Editing a minibinder against a PemK/MazF family toxin

The target was a type II toxin-antitoxin system toxin of the PemK/MazF family, from Erysipelotrichaceae.

Target sequence: MKVEKGQVVYLKTENKNGKGHIQMGRRPFLVVSNDIGNRFSEFAMVVPLTTKLKKLSQPTHVVIDYNNSMVICEQIFTIRQSDIVKIECKISEFQMKFVDECLKNALGVV

Starting binder, 90 residues: QESEEEEEELAAVRELLAEARELVKELRKYRFKNKRKGDIFKVLAVIYLGPGGSDNPSSLRPYVIASDEDGDLYQYSLETFEKEFERIEQ

The two are predicted to dock like this:
């Protein structure tokens, strides 16, 4: 499965004891890696979404138009694209540009 | 041309983010009472959206995300929010 930057996705989960069935995780993530990497790598980079809108003054937090969700740009994870079990939607290019600015803030770049 | 357009777009994105943060800072100083129902709301966030998901920069308008006393979230355009709610801690 090939993802695109700006897609909202769900990841598979499994029981920590290793005996459970593979299930869809309950927490959505936003794909933030560029599409060159998404096309040619087995990995992608994602940040989590939450409906708990706290600490919105932080320059690494931004709300997007998906279920009134806050993007937590300081929590950057690398995942295998094969761990993605659902592609829910893709946020608008302008919403993604707002996220990009918050990612720059998280990484200390201009 | 393409470089100039990218710089203008980046500046617009940064300006809208700054405006959203300034609006939230101001609006969070107050509580808001629904004029008709009397419910008390507080503003949590401001975001910019285009009508119907439009990506036309000139059509982006501010929307407020606010919570009621139970913690439920509601989204209003800023224009609608200002018309339907009154500040109560000026």
């Amino acid at each position: 499965m090939k993802v695109e930057k700006g897609q909202v996705v769900y990841l598979k989960t499994e029981n920590k004891n290793g005996k459970g069935h593979i299930q869809m995780g309950r927490r959505p993530f936003l794909v933030v890696s560029n599409d060159i990497g998404n096309r040619f790598s087995e990995f992608a980079m994602v940040v989590p979404l939450t409906t708990k809108l706290k600490k919105l003054s932080q320059p690494t937090h931004v709300v997007i138009d998906y279920n009134n969700s806050m993007v937590i740009c300081e929590q950057i994870f690398t995942i295998r694209q094969s761990d993605i079990v659902k592609i829910e939607c893709k946020i608008s290019e302008f919403q993604m540009k707002f996220v990009d600015e918050c990612l720059k803030n998280a990484l200390g770049v201009v | 041309q393409e470089s100039e357009e990218e710089e203008e777009e980046l500046a617009a994105v940064r300006e809208l983010l700054a405006e959203a943060r300034e609006l939230v800072k101001e609006l969070r100083k107050y509580r808001f009472k629904n004029k008709r129902k009397g419910d008390i709301f507080k503003v949590l966030a401001v975001i910019y959206l285009g009508p119907g998901g439009s990506d036309n920069p000139s059509s982006l308008r501010p929307y407020v995300i606010a919570s009621d006393e139970d913690g439920d979230l509601y989204q209003y355009s800023l224009e609608t929010f200002e018309k339907e709610f009154e500040r109560i801690e000026q």

The starting design sat across a target helix and a nearby strand with its loops. The binder's first helix laid E9, V13, R14, L16 and L17 along the target's K97, F98 and E101. Its second strand, including L44, A45, I47, Y48 and L49, ran past the target's L53, V63, D65, Q95 and F98. A binder loop brought D55, P57 and L60 to the target's F94, while I65 and L73 on later strands met the target's N68.

Structures and outcomes alike came from prediction, with nothing measured in a lab. Each step edited the binder and was compared with the reference, the best design up to that point.

Step 1. L16N+Y48Q changed two residues that rested against the target's F98, one in the first helix and one in the second strand. Y48 also made a backbone hydrogen bond to the target's Q95. The variant came out far behind in the prediction and could not be placed with confidence. Polar amides probably made poor cover for a phenyl ring, though either edit could have been responsible.

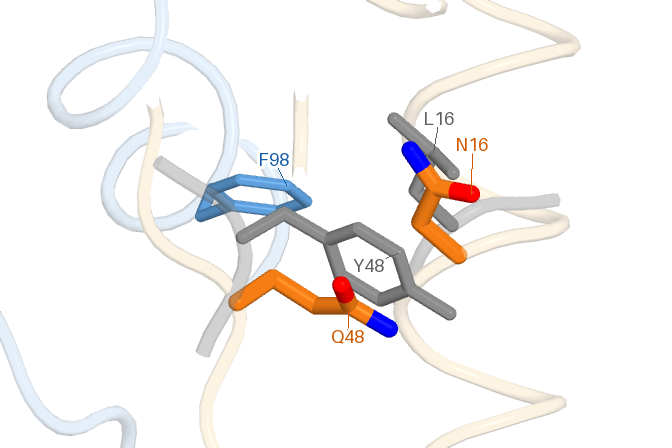
Y48Q and L16N beside the target's F98, with old side chains in gray, new ones in orange and target residues in blue. Here and below, any dashes link polar atoms that lie close in one sampled model; some don't hold up in repeat predictions, and the text doesn't count them.

Step 2. I47S replaced a second-strand residue that lay against the target's V63 and D65. This edit alone put the design far behind, with no reliable predicted binding mode. Serine is small and polar, so the likely cost was the loss of nonpolar contact with that valine.

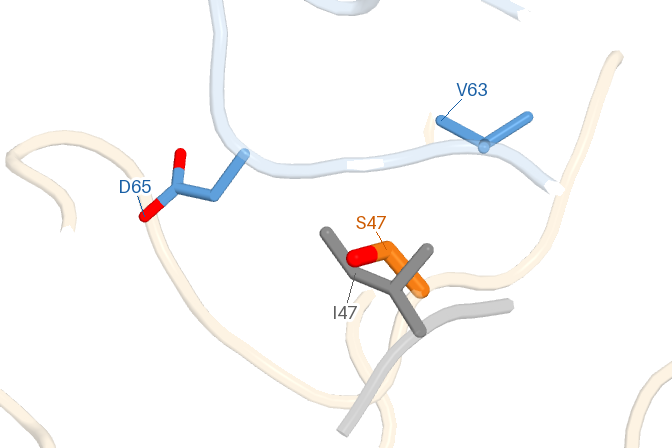
I47S with the target's V63 and D65.

Step 3. N34H altered a first-strand position that had no steady contact with the target. The prediction came out about level. Histidine found no lasting partner either, which presumably explains the indifference.

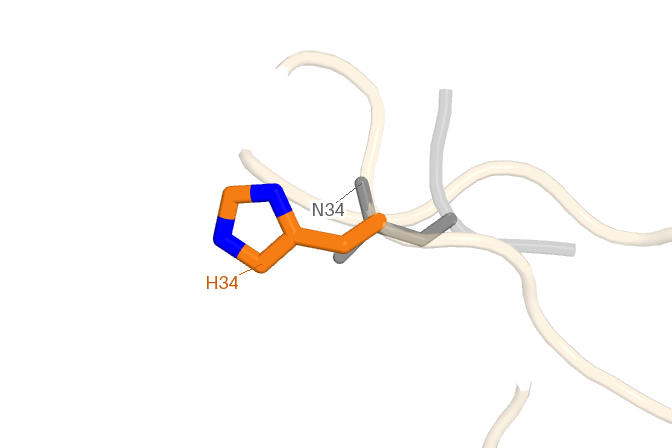
N34H, with no target residue near enough to be drawn.

Step 4. L17I+L49V+P57D touched the helix, strand and loop together. L17 had met the target's F98 and E101, L49 its D65, and P57 its F94. The variant fell far behind, and its computed placement was uncertain. Branching close to the backbone may have fitted poorly at position 17, and aspartate is an unlikely partner for an aromatic ring, but the edits could not be separated.

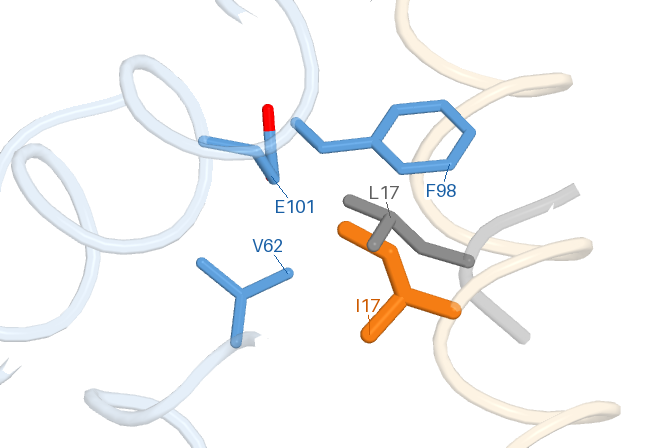
L17I with the target's V62, F98 and E101.

Step 5. In V13L+Y48F+Q75R, the old valine had touched the target's K97 and F98, the tyrosine its Q95 and F98, and the fourth-strand glutamine had only grazed its D65 and N68. The prediction left this design far behind and gave it no trustworthy position. Leucine or arginine might have crowded the interface, but there were no dependable contacts to test that idea.

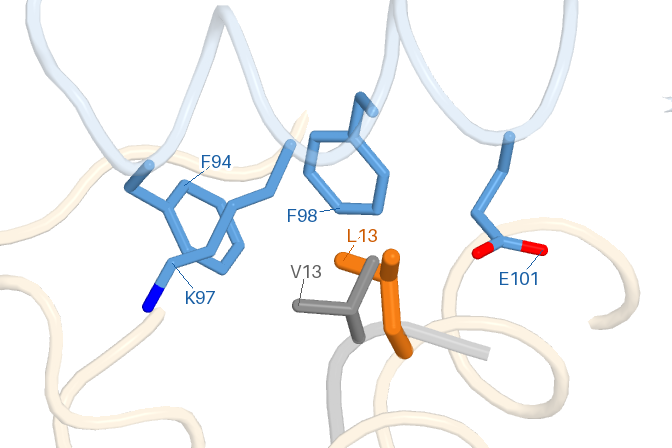
V13L among the target's F94, K97, F98 and E101.

Step 6. A45M+Y48F enlarged the second-strand alanine that sat against the target's V63 and removed the hydroxyl from the ring beside the target's F98. It came out far behind, without a settled binding mode. An alanine already in contact may leave little room for methionine, although the pair did not isolate that effect.

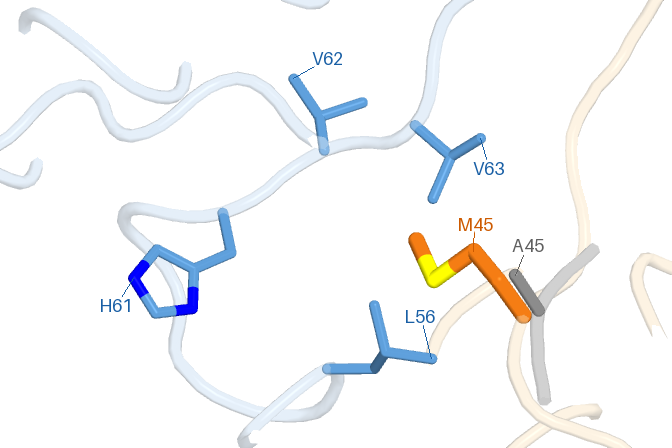
A45M with the target's L56, H61, V62 and V63.

Step 7. A45Y+D55V put a ring where alanine had met the target's V63, and replaced a loop aspartate that touched the target's F94 near the like-charged E93. The design finished far behind in the prediction and could not be docked confidently. Removing the acid should have eased repulsion, so bulk at position 45 seemed the likelier problem, though valine might also have upset the loop.

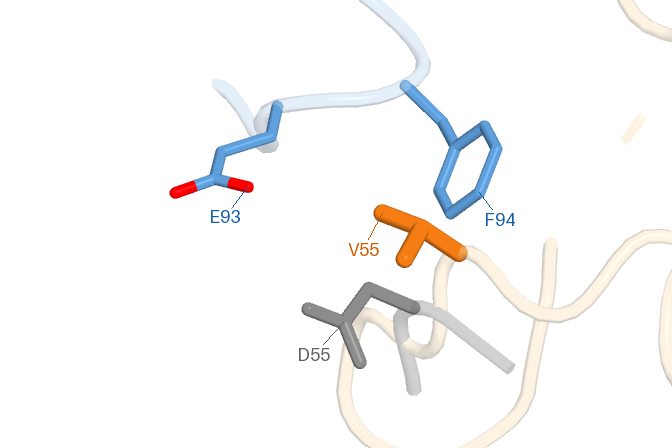
D55V near the target's E93 and F94, with the variant laid onto the earlier design's pose.

Step 8. L17M+R21H edited the first helix, where L17 lay against the target's F98 and E101, and R21 brushed its Q58, P59, H61 and C102. The pair came out about even with the reference and was not kept. M17 held the leucine's partners, H21 had no steady contact, and the binder's L10 now reached the target's E101. Flexible methionine apparently could stand in for leucine.

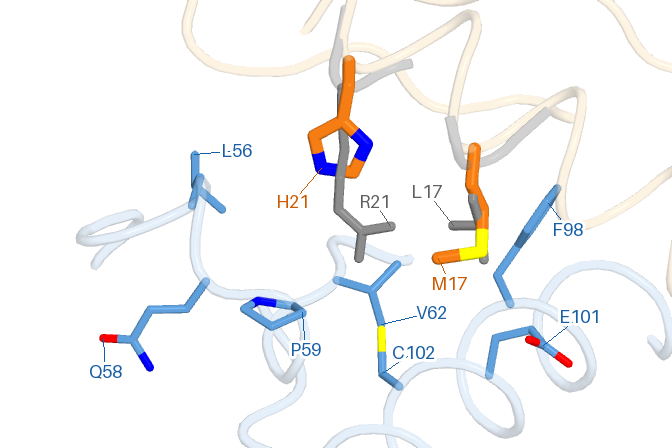
L17M and R21H with target residues including Q58, P59, F98, E101 and C102.

Step 9. E9I+Y48F replaced the helix glutamate that touched the target's K97 and formed a salt bridge with it, along with the tyrosine at the target's Q95 and F98. The variant came out ahead in the prediction and became the reference. I9 lost the bridge but still leaned on K97, plausibly against the lysine's hydrocarbon stem. F48 kept the ring contact and the backbone hydrogen bond, neither of which needs a hydroxyl, and the binder's L60 gained contact with the target's F98. The credit could not be divided, but Y48F now seemed less likely to have caused the losses in steps 5 and 6.

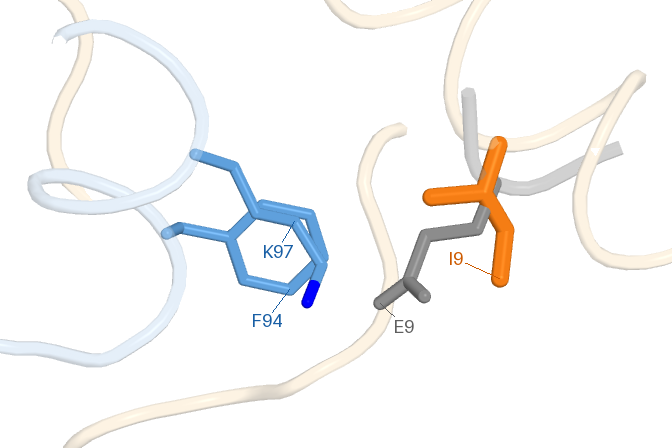
E9I with the target's F94 and K97.

Step 10. R14K+A45Y changed the alanine beside the target's V63 and a helix arginine that formed a salt bridge with the target's E101, close to the like-charged K104. The prediction put it far behind, with no convincing placement. Lysine kept the charge, if not arginine's hydrogen-bonding geometry. Every enlargement of A45 had accompanied a large loss, suggesting a tight space, though none was tried alone.

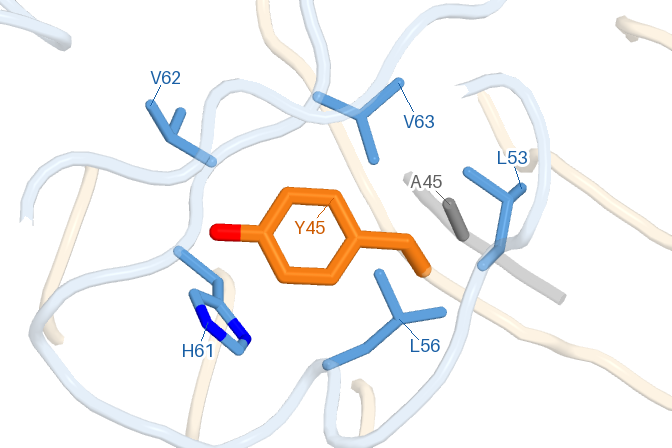
A45Y with the target's L53, L56, H61, V62 and V63.

Step 11. D55K reversed the charge of the loop residue that sat near the target's acidic E93. It came out ahead and was carried into the reference. K55 only skimmed the target's F94 and showed no salt bridge, so relief of repulsion was the likeliest reason. Elsewhere, the binder's L73 regained a contact with the target's L53 that the starting design had made, and Q75 formed a hydrogen bond to the target's N68.

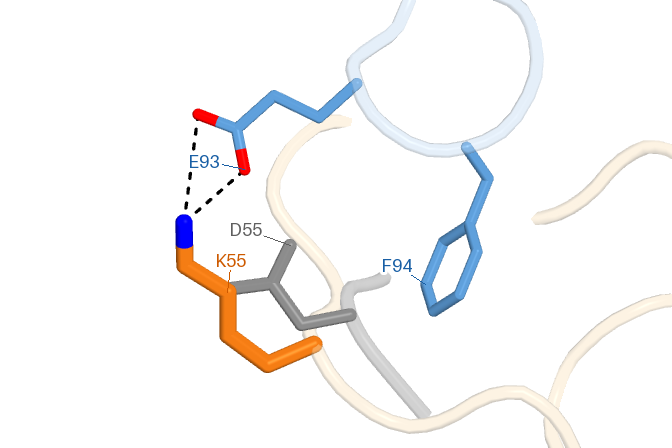
D55K beside the target's E93 and F94.

Step 12. L17V+L44M shortened the helix leucine at the target's F98 and E101 and lengthened the strand leucine at the target's L53. This design landed far behind in the prediction. V17 kept F98 but no longer reached E101, while M44 touched the target's L56 as well as L53. Together with step 4, this suggested that position 17 disfavored branching next to the backbone, although M44 may have shared the blame.

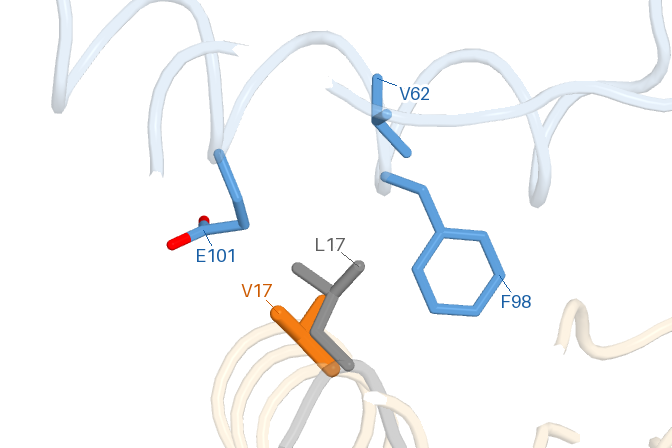
L17V with the target's V62, F98 and E101.

Step 13. V13I+L16Y+L17M reworked the helix residues surrounding the target's F98, of which V13 also touched the target's K97 and L17 its E101. The combination came out ahead in the prediction, and the reference took all three edits. Each new residue kept its predecessor's partners, so the contacts alone did not explain the gain. Slightly larger side chains may have enclosed F98 more snugly.

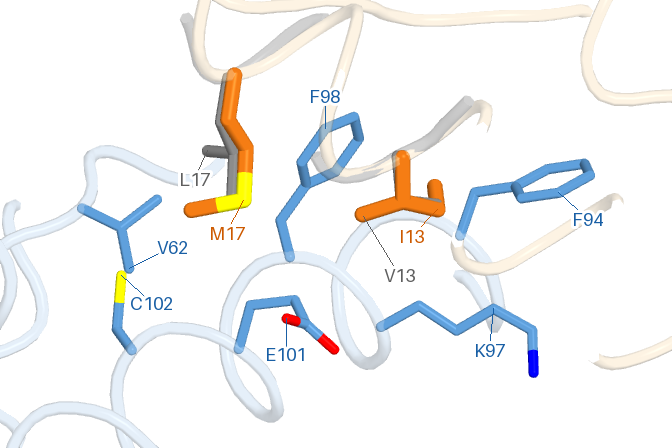
V13I and L17M with target residues including K97, F98 and E101.

Step 14. I47L moved the branch point of the strand residue resting on the target's V63. The prediction was about unchanged, and the reference stayed. L47 reached the target's I64 and D65 as well as V63, and the binder's I65 met the target's L53, but Q75 lost its hydrogen bond to the target's N68. Unlike serine, leucine seemed to preserve the nonpolar bulk this position needed.

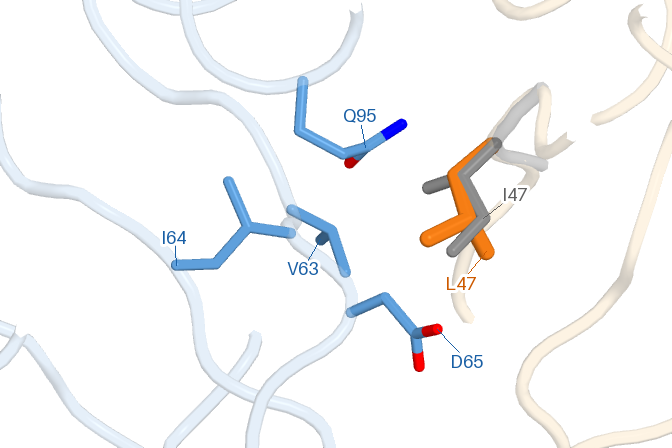
I47L with the target's V63, I64, D65 and Q95.

Step 15. I65V trimmed a third-strand residue that touched the target's N68. It came out roughly level and was not adopted. Valine kept the contact, suggesting that the extra carbon contributed little.

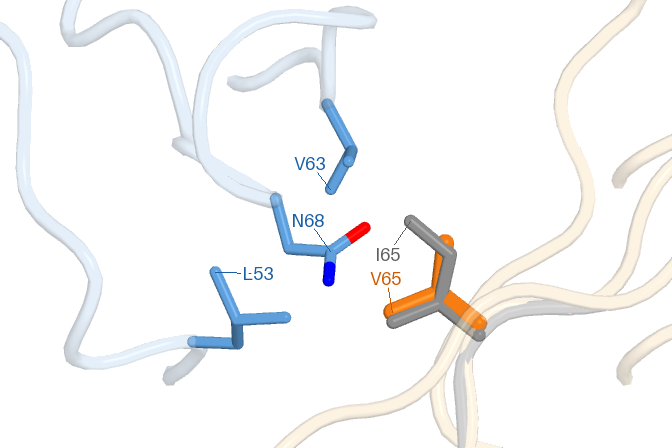
I65V with the target's L53, V63 and N68.

Step 16. I47L+G50L+E84R combined the swap at the target's V63 with edits to a loop glycine and a second-helix glutamate, neither in steady contact with the target. The design dropped far behind in the prediction. L47 made the same contacts as in step 14, L50 reached the target's F94, and R84 found no steady partner. However, the binder's F48 and L60 lost the target's F98, and L73 lost its L53. Since I47L alone had been neutral, replacing the glycine was the main suspect.

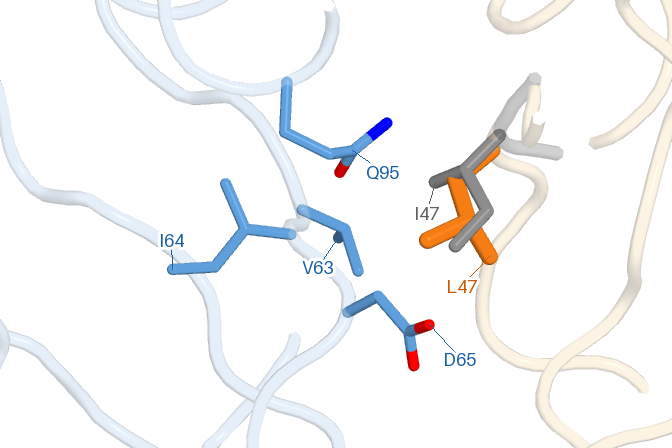
I47L with the target's V63, I64, D65 and Q95.

Step 17. K25A+G50L+P57T changed a first-helix lysine and the loop glycine, both without steady target contacts, plus the proline lying on the target's F94. It came out far behind. A25 stayed clear of the target, and L50 and T57 both touched F94, but the binder's L60 lost that ring, and both F48 and L60 lost the target's F98. Glycine and proline shape backbones in unusual ways, so the loop may have shifted.

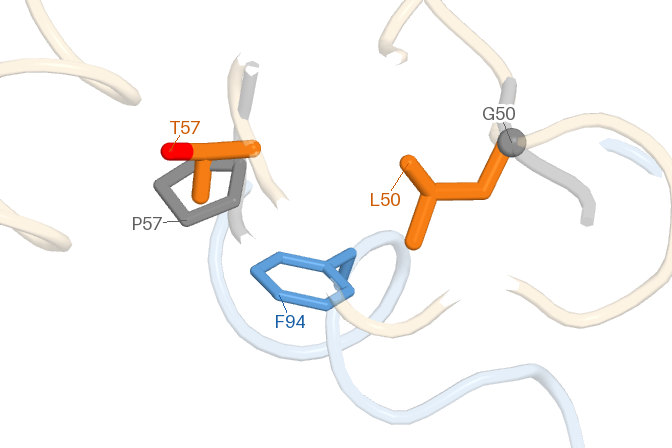
P57T and G50L around the target's F94.

Step 18. G50L+P57T replaced just the loop's glycine, which lacked a steady partner, and its proline at the target's F94. The prediction placed it far behind the reference, so K25A had not been needed for such a loss. Both new residues met F94, while the binder's L60 lost it and Q75 lost its hydrogen bond to the target's N68. G50L was common to steps 16 to 18 and may have displaced better contacts, though it was never isolated.

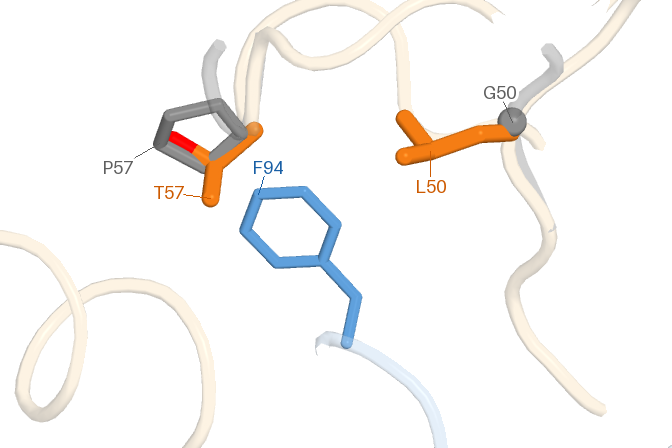
P57T and G50L beside the target's F94.

The best design was the reference from step 13, carrying E9I+V13I+L16Y+L17M+Y48F+D55K. It came out far ahead of the start in the prediction, with a confidently modelled interface.

Final binder: QESEEEEEILAAIREYMAEARELVKELRKYRFKNKRKGDIFKVLAVIFLGPGGSKNPSSLRPYVIASDEDGDLYQYSLETFEKEFERIEQ

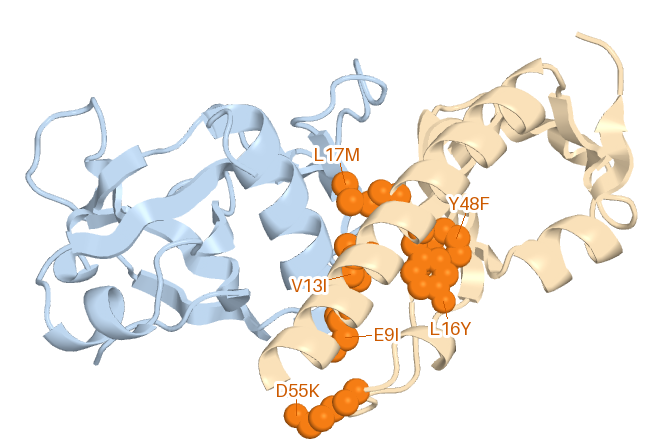
The whole final complex, with the target in pale blue, the binder in pale orange and side chains that differ from the start as orange spheres.

For this target, the predictions favored nonpolar and aromatic cover around its F98, supplied by the binder's I13, Y16, M17, F48 and L60, with P57 and L60 on the target's F94. Position 17 appeared to suit leucine or methionine, long enough to reach the target's E101. Isoleucine could serve at position 9 against the target's K97, while R14 kept its salt bridge to E101. Near the target's E93, lysine was preferred to aspartate at position 55.

Along the strands, the predictions favored isoleucine or leucine at position 47 against the target's V63, with the backbone of residue 48 bonded to its Q95. The binder's L44 and L73 covered the target's L53, L49 and Q75 met its D65, and either isoleucine or valine served at position 65 beside its N68.

The clearest thing to avoid was serine at position 47. On the weaker evidence of combined edits, the predictions also disfavored polar amides around the target's F98, isoleucine or valine at position 17, bulk at position 45, and replacing the loop's G50 or P57.